# An antibody Fv against a BsuPI domain protein

The starting design was an antibody Fv set against the strands and adjoining loops of an intracellular proteinase inhibitor BsuPI domain-containing protein from Bacillaceae. All structures and outcomes were computed, and none was checked by experiment.

Target: MGLEAKLTYSESGPDSVMLHFVVENNSDASEMVTFRSGQRYDYILYRDGVRIEQFSEGKMFTMIYEEIMVEPGQELSFDIPLKDLQPGRHKVIVWLADSAWPGVRDRLEFDI

Starting design: VH: QITLKESGPTLVKPTQTLTLTCTVSGFSLTDNNVHWIRQPPGKALEWLGVIFANGKTYYNAAFMSRLTITKDNSKNQVVLTMNNMDPVDTATYYCARDINNFWEFDYWGQGTLVTVSS VL: DIQMTQSPSSLSASVGDRVTITCKASQDIKFLVAWYQQKPGKAPKLLIYDAKYRFTGVPDRFSGSGYGTDFTFTISSLQPEDIATYFCQQISSISTTFGQGTKLEIK

Predicted structure:
């Protein structure tokens, strides 16, 4: 199916986690990813069903255009820190910052 | 209130070019994508293409040779142009907005039926 | 192309019945499915996104489930206003496709 997202996490402290967002080319063809700024991904975080934050909200990114060719079997990997988390059931949705790849997203739930 | 509305001709002859306009309100074309989707009578929806917030386009491979989508951000208009119409292109044509580029369509126009016949 | 095989093509049920509609994807699409309601002469309305989440304002009698290739849409207690055609949609990279639809009628 071309590019596929996988999201996992590891605990990085008592109120923090590190998300591991991996985008893999599972096809037999090279696939192009286009970044139109310094933004590589975005996410929305929820706690107990309440929206807490979106990564891109209020941020400024460099206006650097970049095209990346992802060869079959290659991956793009992003480590995404979530800090100062309050207790509760968290849900996060992470997606690639390339609008041509709407299906390159994944979601996780975890407790703090 | 978020709305989209398709306008244009309802009858087109074979080989002619179809031009449809989607007029949007309640959201900005600089922050949102707009898609064109059609539904032949009694058949499944078919995705035609998208114009992204940044102005780039992407088309369904089956239609890309005769399909163009453009927009005017200041006029809140998205325009579909489809060349060389054929009776099999008879369908209701919709414009729709997606959620955060997830291509799940939260708001649709009412649709316009375009009949292609001699 | 990812094909969505929707079943049944039509369904007749009584008010209060539990209604189940399925879609099968031709390959693994994880949770990347949406469900729509389309009333005669109207545009589709989004009901369920990412396989299981209700869109804003959608009554909780509507639900979805599934992962991978097999997806289910359920109306827990059919209401008269639920007469419509229901469609699934898969969202892979650039190649979104829709199921043929299920026409739901009330006995």
């Amino acid at each position: 199916m071309g590019l596929e997202a996988k999201l996992t996490y590891s605990e990085s402290g008592p109120d923090s986690v590190m998300l591991h967002f991996v985008v893999e080319n599972n096809s037999d063809a090279s696939e192009m990813v286009t970044f139109r700024s310094g933004q590589r991904y975005d996410y929305i975080l929820y706690r107990d069903g309440v929206r807490i934050e979106q990564f891109s909200e209020g941020k400024m990114f460099t206006m650097i255009y970049e095209e990346i060719m992802v060869e079959p079997g290659q991956e793009l990997s992003f480590d995404i820190p979530l800090k100062d988390l309050q207790p509760g059931r968290h849900k996060v949705i992470v997606w690639l910052a390339d609008s041509a790849w709407p299906g390159v997203r994944d979601r996780l739930e975890f407790d703090i | 209130q978020i709305t989209l509305k398709e306008s244009g001709p309802t009858l087109v002859k074979p080989t002619q070019t179809l031009t449809l306009t989607c007029t949007v309100s309640g959201f900005s074309l600089t922050d949102n994508n707009v898609h064109w989707i059609r539904q032949p009578p009694g058949k499944a929806l078919e995705w035609l293409g998208v114009i992204f917030a940044n102005g780039k386009t992407y088309y369904n491979a089956a239609f890309m040779s005769r399909l163009t989508i453009t927009k005017d951000n200041s006029k809140n208009q998205v325009v579909l142009t489809m060349n060389n119409m054929d009776p099999v292109d008879t369908a209701t044509y919709y414009c729709a907005r997606d959620i955060n580029n997830f291509w799940e369509f939260d708001y649709w126009g009412q649709g316009t039926l375009v009949t292609v016949s001699s | 192309d990812i094909q969505m095989t929707q079943s049944p093509s039509s369904l007749s049920a009584s008010v209060g019945d539990r209604v189940t509609i399925t879609c099968k994807a031709s390959q693994d699409i994880k949770f990347l499915v949406a469900w729509y309601q389309q009333k005669p002469g109207k545009a589709p309305k989004l009901l369920i996104y990412d396989a299981k989440y209700r869109f804003t304002g959608v009554p909780d009698r509507f639900s979805g489930s599934g992962y991978g290739t097999d997806f289910t849409f359920t109306i827990s207690s059919l209401q008269p206003e639920d007469i419509a055609t229901y469609f699934c949609q898969q969202i892979s990279s650039i190649s979104t496709t829709f199921g043929q639809g299920t026409k739901l009628e009330i006995k």

H: and L: mark the binder's heavy and light chains, and target residues have no prefix. Numbering is sequential along each chain and follows no antibody scheme.

CDR-H3 lay against Trp95, Ser99, Pro102 and Arg105, with CDR-H2 beside Arg36. CDR-L1 and CDR-L2 covered the strand from Arg105 to Arg107, while CDR-L3 met Trp101 and Pro102. Each variant was compared with its parent, the best design up to that point.

## CDR-H3 and the surface from Trp95 to Pro102

H:Trp103→Asn replaced a large ring that rested on Pro102. The model suggested higher affinity, and the variant became the parent. Asparagine still touched Pro102, and L:Ile94 took over from L:Ile91 against that proline. Hydrogen bonds to Ser99 and Arg105 disappeared, however, so the contacts did not readily explain the gain.

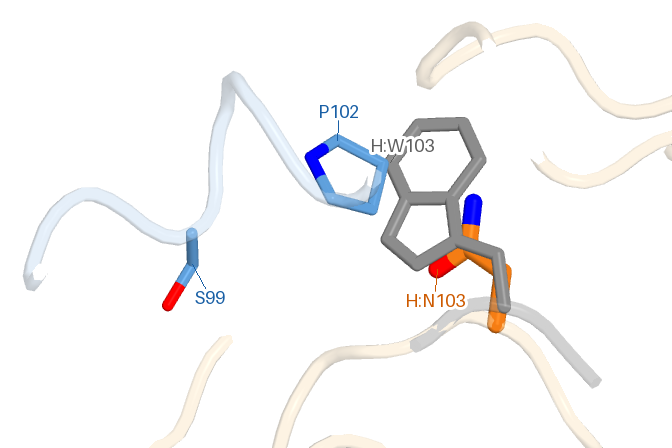
H:Trp103→Asn beside Ser99 and Pro102, with the old side chain gray, the new one orange and target residues blue. Throughout, dashed lines are the polar contacts of just the one model drawn; the text counts only contacts that most of the models share.

H:Asn103→Trp/L:Ile94→Ser restored the ring at Pro102 and shortened a side chain touching Ala100 and Pro102. The predicted effect was about neutral, and the parent was kept. The two hydrogen bonds returned and L:Ser94 met Trp101, while H:Tyr58 left Ala100. The edits may have offset each other.

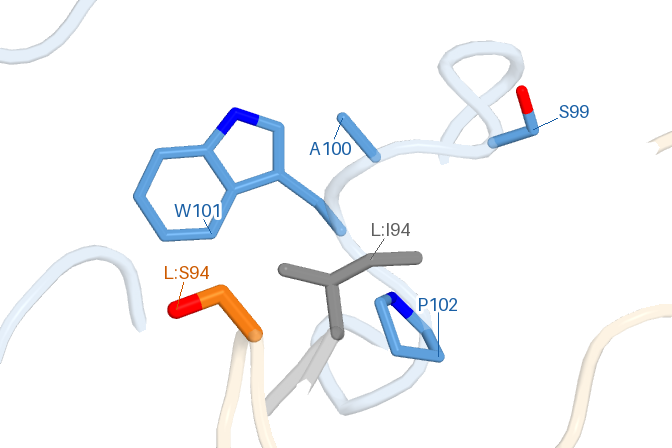
L:Ile94→Ser beside the loop from Ser99 to Pro102.

H:Phe102→Lys/H:Asn103→Ser/L:Leu32→Arg changed the phenylalanine against Ile93, Trp95 and Arg105, the asparagine on Pro102, and the leucine against Gly103 and Arg105. Predicted binding became far worse, and no reliable pose emerged. Two new positive charges near Arg105 were a plausible cause.

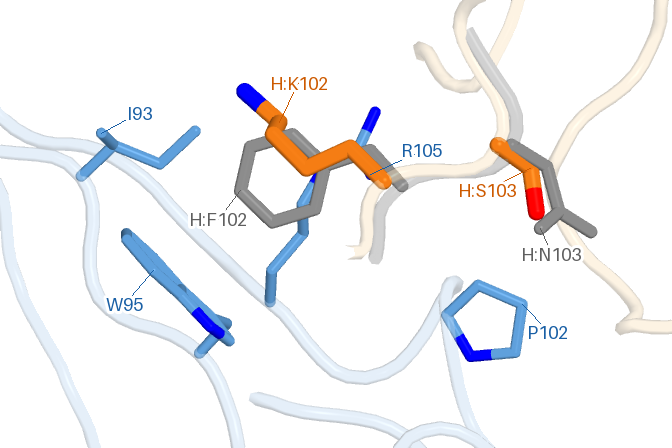
H:Phe102→Lys/H:Asn103→Ser laid onto the parent's pose, with Ile93, Trp95, Pro102 and Arg105.

H:Phe102→Leu/H:Asn103→Trp/L:Lys52→Asp altered the same two heavy-chain positions and a lysine with no lasting target contact. Together, the edits appeared to favor binding in the model, and all were carried forward. H:Leu102 lay against Trp95 and Arg105, its backbone hydrogen-bonding to the latter. H:Trp103 bonded to the Ser99 backbone, and L:Asp52 formed a salt bridge with Arg107. Elsewhere, hydrogen bonds to Gln54 and Tyr65 appeared, while L:Tyr53 left Arg107 and Glu109. Better charge matching probably contributed, although no edit was isolated.

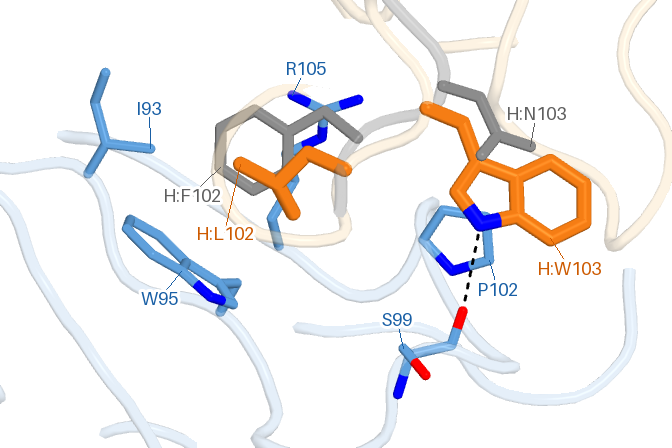
H:Phe102→Leu/H:Asn103→Trp among Ile93, Trp95, Ser99, Pro102 and Arg105.

H:Asn100→Ile/H:Asn101→Leu/H:Leu102→Met changed a stretch that touched Gln54, Trp95, Ser99 and Arg105. The complex was predicted to form less readily. H:Leu101 spread across Trp95 and Ala97 through Ser99, but H:Ile100 made no persistent contact and H:Met102 kept only Trp95. The added nonpolar contact apparently did not repay the lost hydrogen bonds to Gln54 and Arg105.

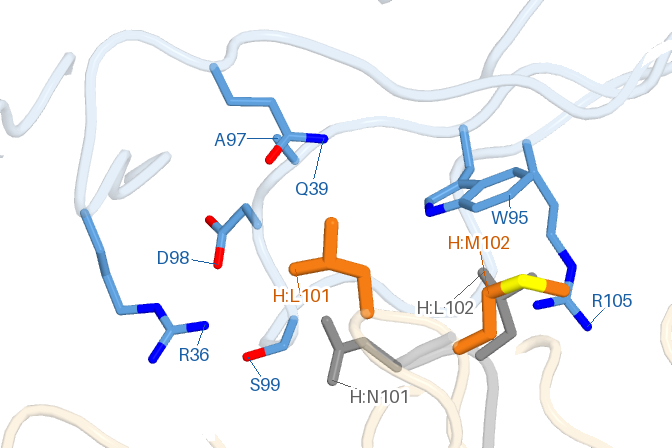
H:Asn101→Leu/H:Leu102→Met with Trp95, Ala97, Asp98, Ser99 and Arg105.

## The Arg105 strand and its surroundings

L:Phe31→Tyr/L:Asp52→Ser/L:Tyr53→Ile altered the ring lying along Arg105, Asp106 and Arg107, the acid paired with Arg107, and a tyrosine against Lys91. The model suggested far lower affinity and could not place the variant with confidence. Removing the carboxylate may have mattered, but the cause remained unresolved.

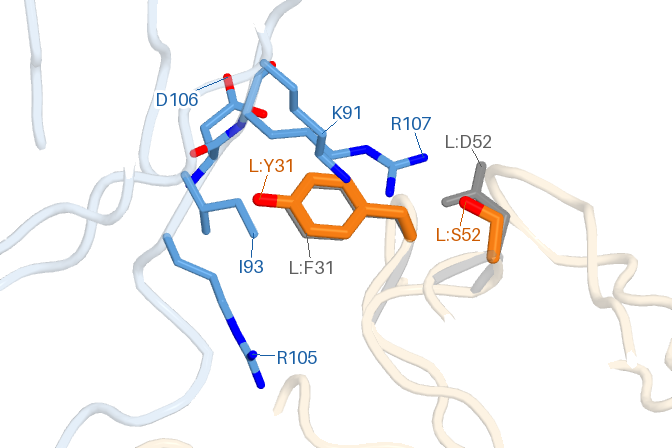
L:Phe31→Tyr/L:Asp52→Ser laid onto the parent's pose, with Lys91, Ile93 and Arg105 through Arg107.

H:Trp103→Val/H:Glu104→Trp/L:Phe31→Glu replaced the tryptophan at Ser99 and Pro102, an acid paired with Arg105, and the ring along the strand. The predicted effect was strongly unfavorable, leaving no trustworthy pose. Giving up two aromatic contacts and a salt bridge at once was a likely reason.

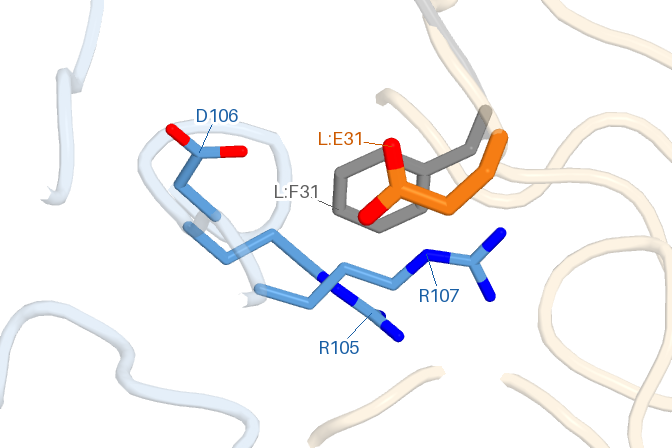
L:Phe31→Glu beside Arg105, Asp106 and Arg107.

H:Asn100→Phe/L:Leu32→Glu/L:Ile91→Tyr changed the asparagine at Gln54 and Trp95, the leucine at Gly103 and Arg105, and an isoleucine on Pro102. Modelled binding became far worse, and the binder's position was uncertain. Crowding by the new rings, or burial of the new charge, could have been responsible.

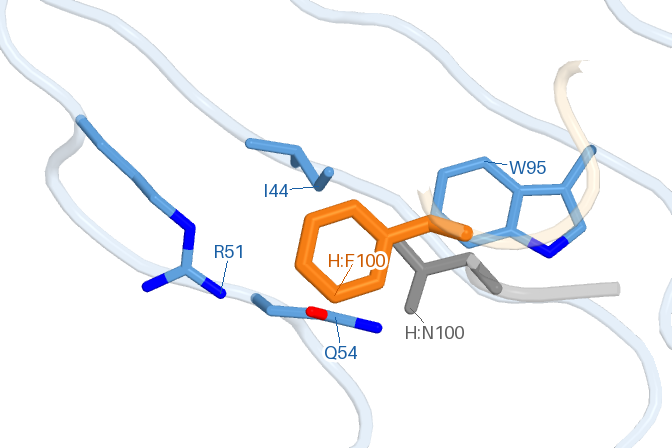
H:Asn100→Phe with Ile44, Arg51, Gln54 and Trp95.

L:Leu32→Asn/L:Asp50→Lys made the same leucine polar and reversed a charge paired with Arg105. The pair appeared to disfavor binding strongly in the model. L:Asn32 hydrogen-bonded to Arg105, and L:Lys50 touched Ile93 while keeping its backbone bond to Arg107. The salt bridge was gone, as were the contacts of H:Leu102 with Arg105, suggesting that this arginine preferred acidic and nonpolar neighbors.

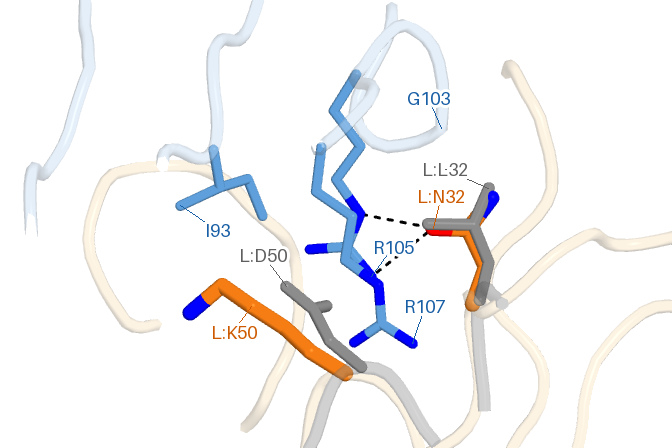
L:Leu32→Asn/L:Asp50→Lys with Ile93, Gly103, Arg105 and Arg107.

L:Phe31→Ile/L:Asp52→Asn/L:Ile94→Leu exchanged the ring along the strand, the acid at Arg107 and a residue touching Trp101. The complex was predicted to form far less readily, with no dependable pose. Although the edits looked conservative, they removed a flat surface and a charge that probably suited the arginines.

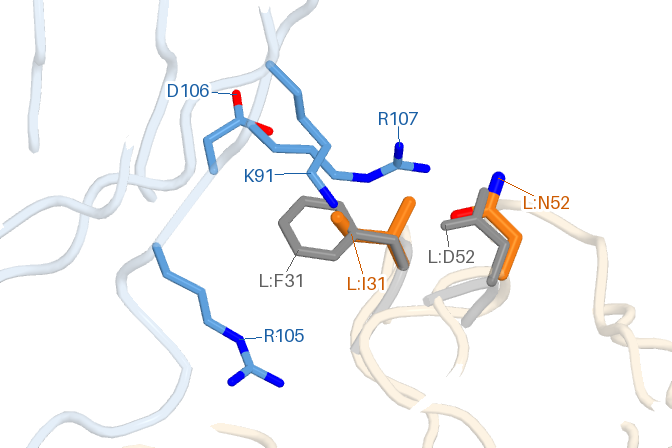
L:Phe31→Ile/L:Asp52→Asn with Lys91 and Arg105 through Arg107.

## The heavy chain at Arg36 and Ser99

H:Ala53→Glu/H:Tyr58→Asn changed two CDR-H2 residues that had no stable contact with the target. The model suggested higher affinity, and this variant became the parent. H:Glu53 formed a salt bridge with Arg36 and a hydrogen bond to Ser99, while H:Asn54 lost its contact with Arg36. H:Asn58 only grazed Ala100, so the contacts pointed to the new acid, though the edits were not tested separately.

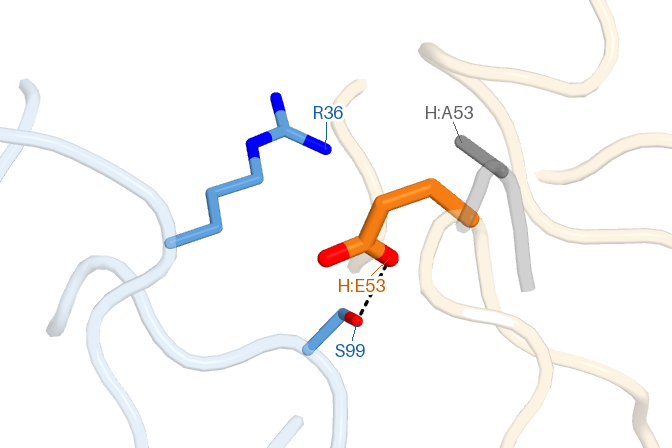
H:Ala53→Glu beside Arg36 and Ser99.

H:Asn54→Ile/H:Asn101→Asp/L:Ile94→Asn altered one residue brushing Thr34 and Tyr65, one on Ser99 and one on Trp101. The predicted effect was favorable, and all three edits were kept. H:Ile54 lay against Arg36, while H:Asp101 formed a salt bridge with it and hydrogen-bonded to Ser99. L:Asn94 stayed on Trp101, and the binder's backbone gained bonds to Trp95 and Gly103. Fuller enclosure of Arg36 plausibly contributed to the joint gain.

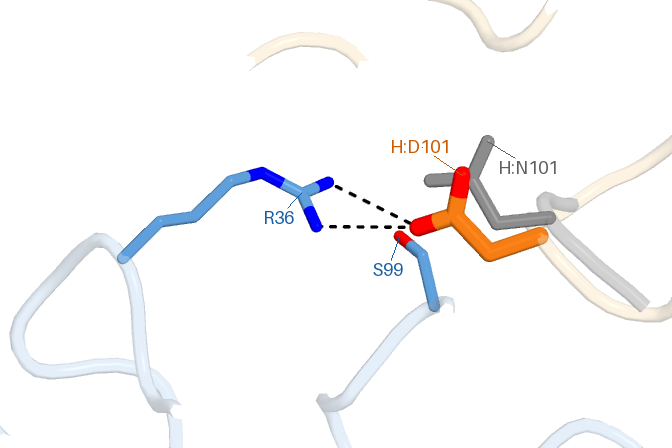
H:Asn101→Asp beside Arg36 and Ser99.

## Polar contacts across the site

H:Asn100→Ser/L:Tyr53→Pro/L:Ser92→Gly changed the asparagine at Gln54 and Trp95, the ring against Tyr46 and Lys91, and a serine whose backbone bonded to Gly103. Predicted binding became worse. The backbone bonds survived, but H:Ser100 no longer bonded to Gln54 and L:Pro53 merely skimmed Lys91. The smaller side chains probably lacked the necessary reach.

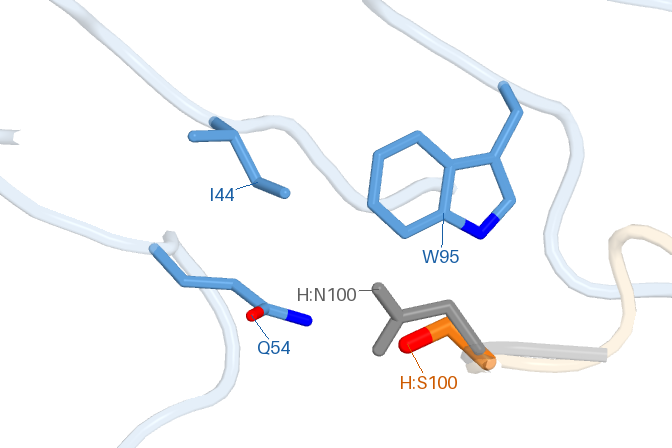
H:Asn100→Ser with Ile44, Gln54 and Trp95.

H:Glu53→Gln/L:Ile91→Trp neutralized an acid at Arg36 and Ser99 and enlarged a residue on Pro102. Together, they appeared to disfavor binding in the model. H:Gln53 hydrogen-bonded to Arg36 but lacked the salt bridge and the bond to Ser99. L:Trp91 reached Arg105, while its neighbors lost hydrogen bonds to Gly103 and Leu3. Either the missing charge or a displaced CDR-L3 could have accounted for the decline.

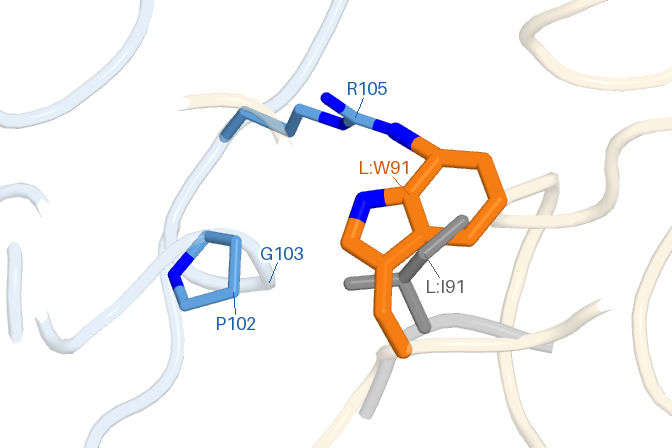
L:Ile91→Trp with Pro102, Gly103 and Arg105.

H:Glu104→Tyr replaced the heavy-chain acid paired with Arg105. Upon this edit, the complex was predicted to form less readily. Tyrosine lay against Arg105 and hydrogen-bonded to it, but H:Asp101 lost its bond to Ser99 and H:Leu102 left Pro102. A neutral contact was apparently a poor substitute for the salt bridge.

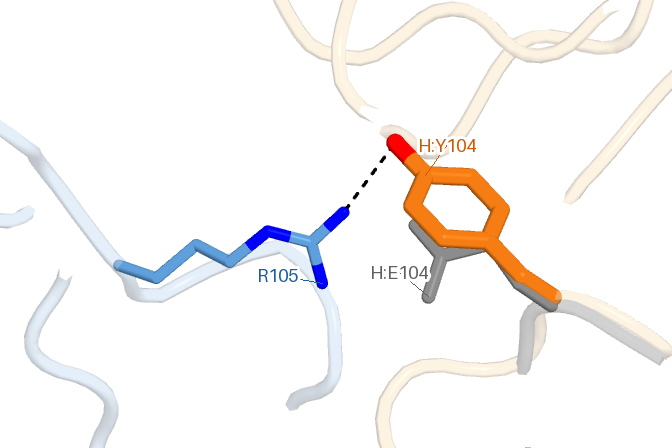
H:Glu104→Tyr beside Arg105.

## The interface as a whole

The best design carried H:Ala53→Glu/H:Asn54→Ile/H:Tyr58→Asn/H:Asn101→Asp/H:Phe102→Leu/L:Lys52→Asp/L:Ile94→Asn, with H:Trp103 restored. Its predicted binding was far better than that of the start, and its interface was modelled with confidence.

Final design: VH: QITLKESGPTLVKPTQTLTLTCTVSGFSLTDNNVHWIRQPPGKALEWLGVIFEIGKTNYNAAFMSRLTITKDNSKNQVVLTMNNMDPVDTATYYCARDINDLWEFDYWGQGTLVTVSS VL: DIQMTQSPSSLSASVGDRVTITCKASQDIKFLVAWYQQKPGKAPKLLIYDADYRFTGVPDRFSGSGYGTDFTFTISSLQPEDIATYFCQQISSNSTTFGQGTKLEIK

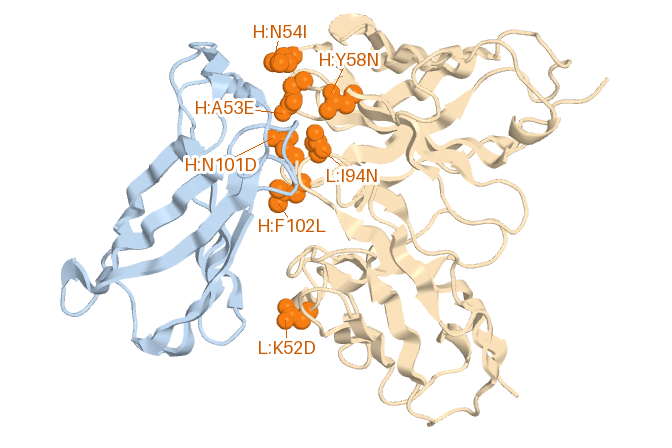
The final complex, with the target pale blue, the binder pale orange and side chains that differ from the start as orange spheres.

The predictions favored acids facing the target's arginines: H:Glu53 and H:Asp101 at Arg36, H:Glu104 and L:Asp50 at Arg105, and L:Asp52 at Arg107. Of these, only H:Glu104 was tested alone. Nonpolar side chains accompanied the charges, with H:Ile54 on Arg36, L:Phe31 and L:Leu32 along the Arg105 strand, and H:Leu102 against Trp95. H:Asn100 supplied an amide that reached Gln54, whereas heavy-chain position 103 accepted tryptophan or asparagine depending on context.

The predictions argued against adding positive charge near Arg105 or neutralizing the paired acids. Variants that replaced L:Phe31, L:Leu32 or H:Asn100, or put a large ring in place of L:Ile91, also ranked lower every time, although each carried other edits as well.